Researcher: The target is a DUF1573 domain-containing protein from Bacteroidota: MKQLTVLILAFVTFAFRQSPCEKISPEMHLEELKFNFGFLHQGEITFHDFMFTNTGDEPLIIQQADVSCKCTTVDYPKSPIKKSQKETIRVTFDSKTTIGRQERTVLLKSNALNSPVTLTFKCVVLKAK

The starting design is a 63-residue minibinder: QPPSERERRRLEALLERYDPEAFRQIFAVGDPDFFPSEEEFLRLLRRFVRRELRRRRRRRAAQ

Modelled complex:
């Protein structure tokens, strides 16, 4: 009786020593990481909006977007993105100086736990008449 | 013939009629690694053809 009561009391006190969760960094969750523009006539300018959510507990700040060529431009929110807030990253492709198969990348750098994030897109640029 | 094959033939016929140069180039670039499935190729082809037809309709309506 007394030894069982002591063991139960020790177990209860041990269970209550659990620390609260540590601060969690922001997390950038994207609905998709890849997009295919399909067929483009050379000279076309097109864009795609990559949807994302801050699924972390801290404000998300996108710091930089690195592209592999001047054909690609990226528009991203400059303000802090709140917990559970949804936003878009607009990737614009200008096919003026390209032909044939294109596979391009965007590297997103942020304060997120999962930084950096790589987006990719593909297309086929058809030669001008 | 399967419904997907009928749609593909219809899209190819439209493209060959309205943009034969694009038709030839698209056929020359067929690579299974770039289009991982026939379904993805068909989806992208459909999107391209629909966009071309919308542009032609807008041009006619703007006359």

How does it sit?

Modeller: Both the structures and the binding effects come from computation, not measurement. The binder lays two helices and the loop between them across the target's strands. Its Ile26, Phe35, Phe41 and Phe48 gather around target Phe39, while its Phe34 rests on target Arg101 and Lys122 to Val124. Binder Arg51 and Arg55 form salt bridges with target Glu44.

Researcher: What does F34V+R47H+R51E do?

Modeller: It brings a large predicted loss. No reliable pose emerges, so the new contacts are unknown. The mutant gives up the Phe34 ring and two arginines that hydrogen-bond to the target's backbone. It also puts an acid where Arg51 meets target Glu44, plausibly turning attraction into repulsion.

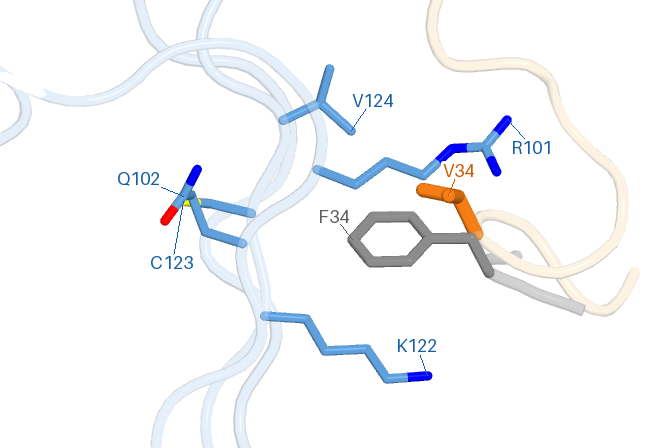
F34V, overlaid on the earlier pose near target Arg101, Lys122 and Val124, with the old side chain gray, the new one orange and target residues blue. Throughout, dashed lines are the polar contacts of just the one model drawn; the text follows the consensus of the predictions, so the two can differ.

Researcher: And D31R+P36D?

Modeller: The modelled interaction gets much stronger, and this becomes the incumbent. Binder Pro36 has no lasting contact, whereas Asp36 pairs with target Lys34 and Lys122. Arg31 only grazes target Arg101, but binder Asp33 takes over that salt bridge, and Phe34 gains a backbone hydrogen bond to target Lys122. An acid between two lysines is a likely benefit, though neither mutation appears alone.

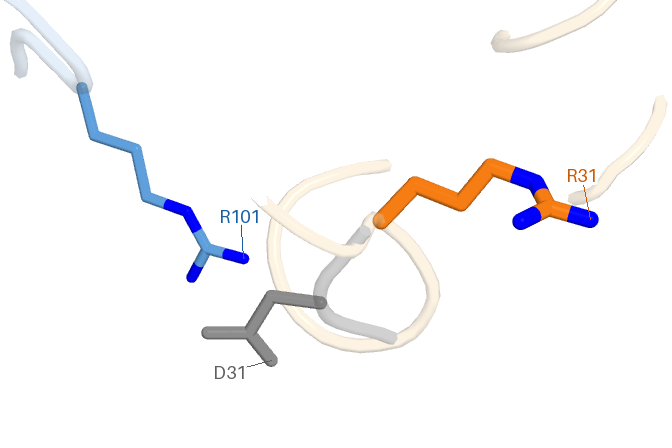
D31R beside target Arg101.

Researcher: What about R31F+F34L+F41K?

Modeller: That is expected to be a weaker binder. Phe31 reaches target Phe39 and Val124, but Leu34 loses the ring's contact with target Arg101, and Lys41 leaves target Phe39. The new packing apparently does not make up for those losses.

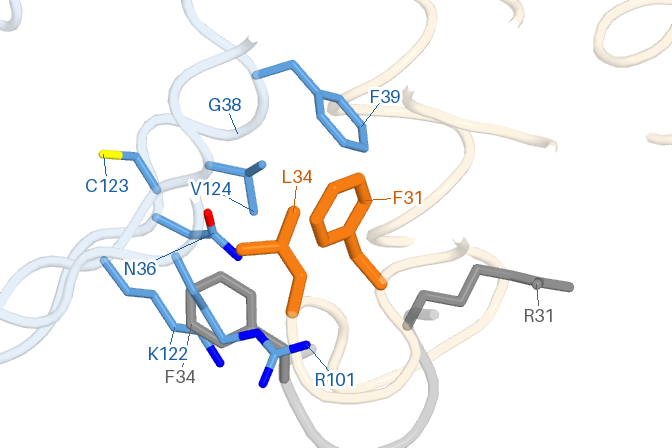
F34L and R31F near target Phe39, Arg101 and Val124.

Researcher: How does F35M+R55Y fare?

Modeller: It is predicted to weaken binding. Met35 keeps target Phe39 and trades target Asn36 for Val124. Arg55 only brushes target His41 in the incumbent, and Tyr55 finds no steady partner. A flexible methionine may support the loop less well than a rigid ring.

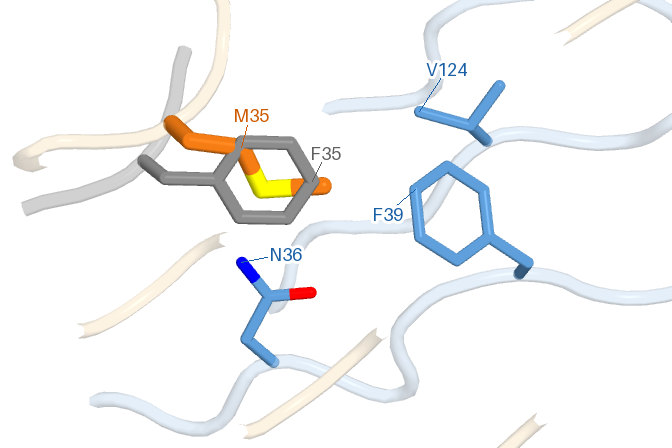
F35M among target Asn36, Phe39 and Val124.

Researcher: Take D36E+L44M+R55F.

Modeller: The result is a predicted loss. Glu36 holds target Lys34 but drops Lys122, which binder Glu40 picks up. Met44 adds contact with target Phe39, and Phe55 engages nothing consistently. The shorter aspartate may fit better between the lysines, but the contacts give no clear cause.

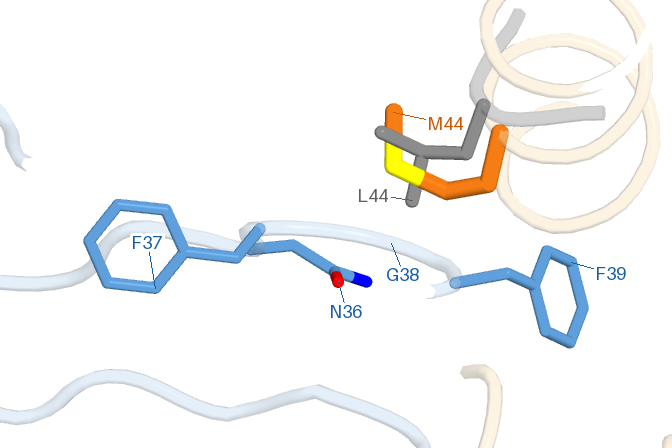
L44M beside target Asn36, Gly38 and Phe39.

Researcher: What happens with Q25E+L44Q+E52Q?

Modeller: It is predicted to destabilize the complex. Glu25 keeps the glutamine's contacts with target Leu126 and Lys127. Gln44 adds a hydrogen bond to the backbone of target Asn36, while binder Arg47 loses its bond to target Phe37. Gln52 abandons target His41 for Lys129. These rearranged polar contacts seem a poor exchange.

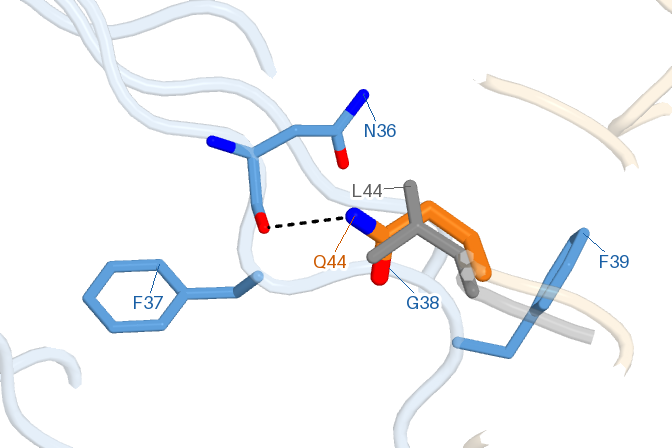
L44Q along target Asn36 to Phe39.

Researcher: And E40I+F48M+R51Y?

Modeller: The modelled interaction gets far weaker, with no dependable pose to inspect. In the incumbent, Glu40 hardly meets the target, but Phe48 spans target Phe39, His41 and Leu126, and Arg51 pairs with target Glu44. Losing that ring and that charge together is the likelier explanation.

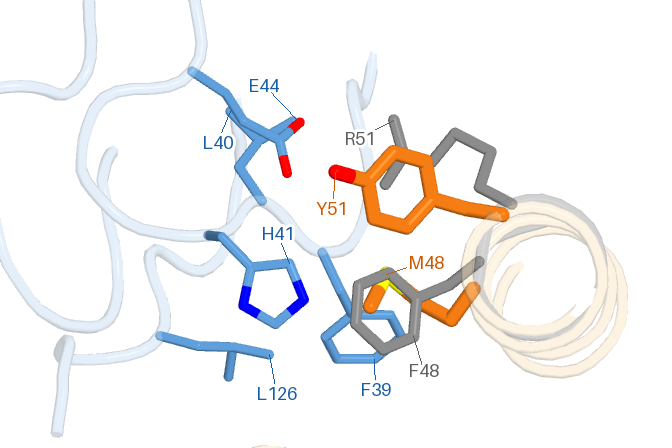
F48M and R51Y, overlaid on the earlier pose near target Phe39, His41, Glu44 and Leu126.

Researcher: What of F41V+E52S+R55Q?

Modeller: This mutant is expected to bind more weakly. None of the new side chains holds a contact. Val41 leaves target Phe39, and Ser52 seems too short to replace the glutamate's hydrogen bond to target His41. Binder Asp36 also loses target Lys34.

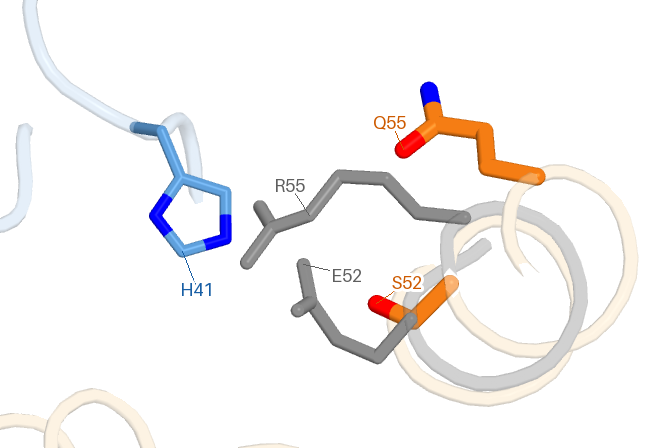
E52S and R55Q near target His41.

Researcher: How about R31D+F34E?

Modeller: It is predicted to weaken binding sharply. Both new acids form salt bridges with target Arg101, but they displace the one from binder Asp33, and Asp36 loses target Lys34. Glu34 also gives up the ring's packing on target Lys122 and Cys123. Even amid positive charges, this spot appears to want a broad nonpolar face.

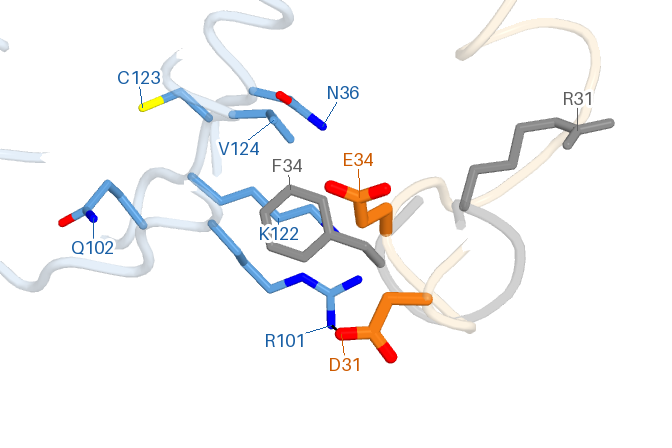
F34E and R31D near target Arg101, Lys122 and Val124.

Researcher: What does L44Y+F48H give?

Modeller: A predicted loss. The pose shifts, with Tyr44 trading target Asn36 for Phe39 and His48 only skimming target Phe39 and Glu44. Binder Ile26 loses target Leu126, and Gln25 loses target Lys127. The smaller, more polar histidine may fill the phenylalanine's place poorly, or the bulky tyrosine may push the helix aside.

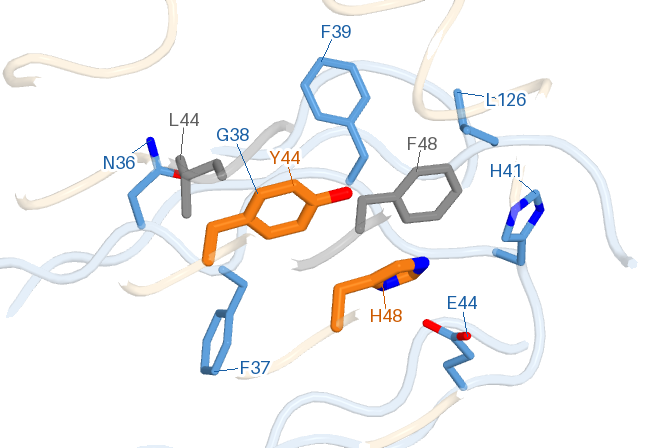
L44Y and F48H near target Gly38, Phe39, His41 and Leu126.

Researcher: And E21D+V29L+L53I?

Modeller: It is predicted to stabilize the complex and becomes the incumbent. Asp21 settles against target Lys129, which Glu21 no longer holds steadily. Position 29 moves from target Arg101 to Val124, a natural nonpolar partner for leucine. Position 53 stays off the interface. Either new contact could account for the gain.

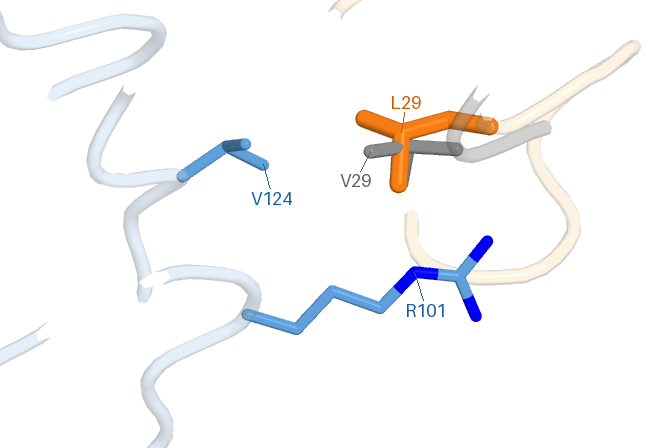
V29L near target Arg101 and Val124.

Researcher: What about A22Y+L44T?

Modeller: That is expected to be a much weaker binder. Unlike the alanine, Tyr22 packs firmly on target His41 and Leu126 and hydrogen-bonds to the histidine. However, binder Asp19 and Glu52 each lose a contact with that histidine, suggesting crowding. The shorter Thr44 keeps target Gly38 but loses Asn36.

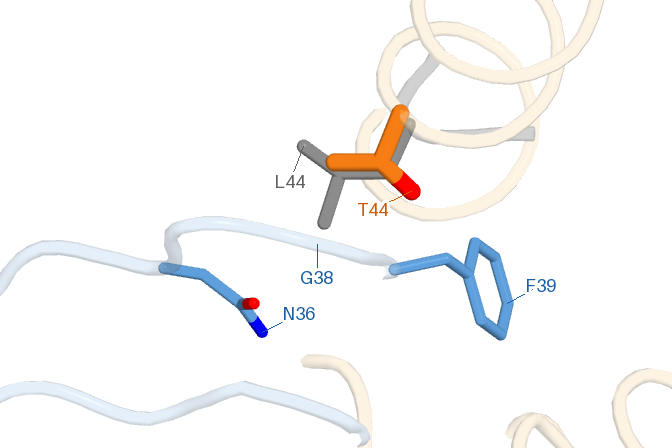
L44T beside target Asn36, Gly38 and Phe39.

Researcher: Take D21W+Q25A+F41S.

Modeller: Predicted binding is essentially unchanged, so the incumbent stays. Trp21 moves from target Lys129 onto His41 and Leu126, and Ala25 gives up target Leu126 and Lys127 for Phe39. Ser41 scarcely reaches target Phe39 and binder Ile26 leaves it, while Leu29 moves in. Gains and losses seem to cancel.

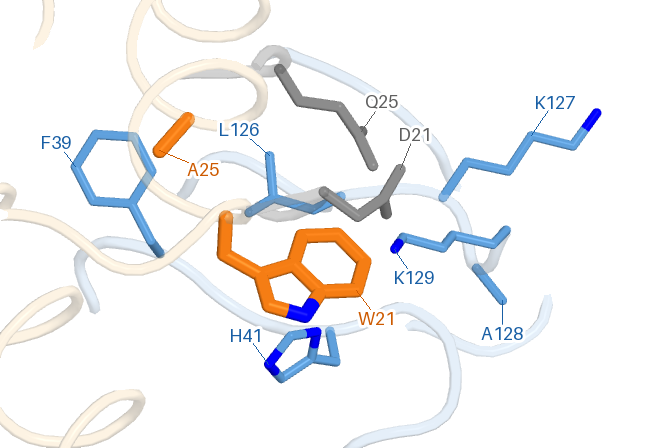
D21W and Q25A near target Phe39, His41, Leu126 and Lys129.

Researcher: How does D19N+I26V+F41L fare?

Modeller: It is a predicted gain and is carried forward as the incumbent. Val26 keeps target Phe39 and Leu126, and Leu41 keeps target Phe39, while Asn19 loses the hydrogen bond to target His41. Smaller side chains might fit more comfortably, but the contacts do not explain the improvement.

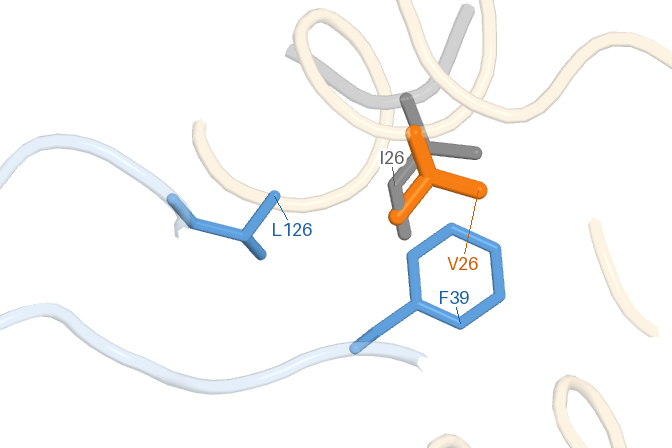
I26V against target Phe39 and Leu126.

Researcher: And F34V+F48N?

Modeller: It is predicted to destabilize the complex severely. No trustworthy pose remains. The mutant removes the ring lying across target Arg101, Glu103 and Lys122 to Val124, along with the ring spanning target Phe39, His41 and Leu126. Valine and asparagine presumably cover too little of these surfaces.

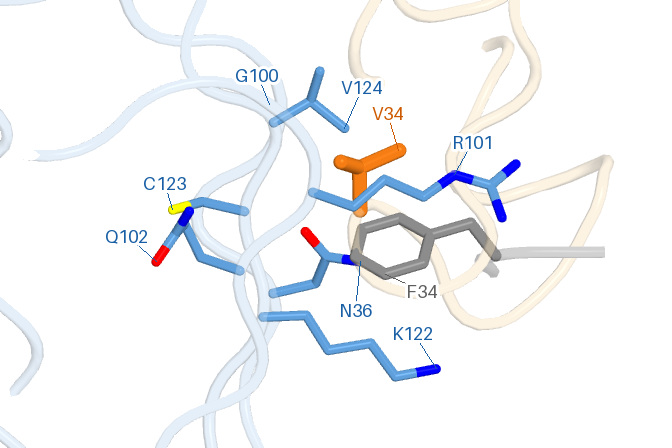
F34V, overlaid on the earlier pose near target Arg101, Lys122 and Val124.

Researcher: What happens with D21E+F34V+D36L?

Modeller: The modelled interaction gets much weaker. Glu21 still touches target Lys129, but Val34 makes no stable contact, and uncharged Leu36 loses both lysine salt bridges. Binder Phe35 shifts from target Asn36 and Phe39 to Lys122, apparently without compensating.

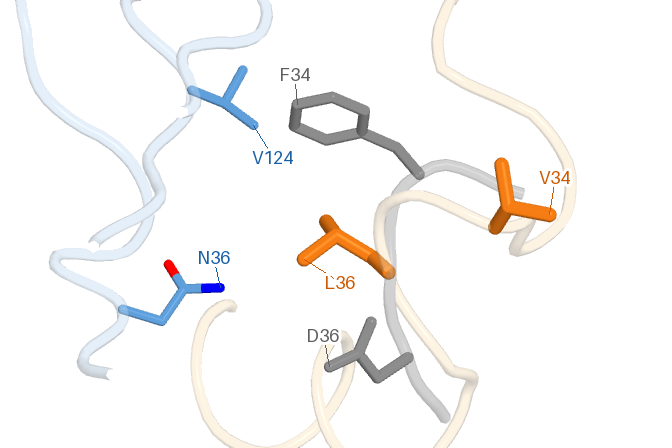
F34V and D36L near target Asn36 and Val124, with the old binder overlaid on the new pose.

Researcher: Which design comes out best?

Modeller: The one carrying D19N+E21D+I26V+V29L+D31R+P36D+F41L+L53I. It has a confidently modelled interface and is expected to be a far stronger binder than the start. Its sequence is: QPPSERERRRLEALLERYNPDAFRQVFALGRPDFFDSEEELLRLLRRFVRREIRRRRRRRAAQ

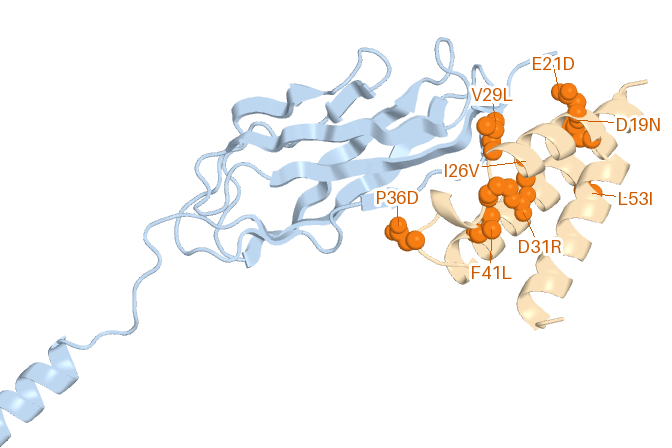
The final complex, with the target pale blue, the binder pale orange and side chains that differ from the start as orange spheres.

Researcher: So what does this target want from a binder?

Modeller: The predictions favor two aromatic anchors: binder Phe34 across target Arg101 and Lys122 to Val124, and binder Phe48 across target Phe39, His41 and Leu126. Around them, they favor nonpolar packing, with Val26, Phe35, Leu41 and Leu45 on target Phe39, Leu29 on target Val124, and Leu44 over target Asn36 and Gly38.

At the rim, they favor matched polar partners: binder Asp36 between target Lys34 and Lys122, Asp33 with target Arg101, Arg51 with target Glu44, and Glu52 with target His41.

They argue against shrinking either anchor or making it polar, replacing Leu44, crowding target His41 from position 22, and trading packing for extra salt bridges. Binder positions 21, 25 and 41 look more adaptable. Every mutant combines several mutations, so each single-position preference remains an inference.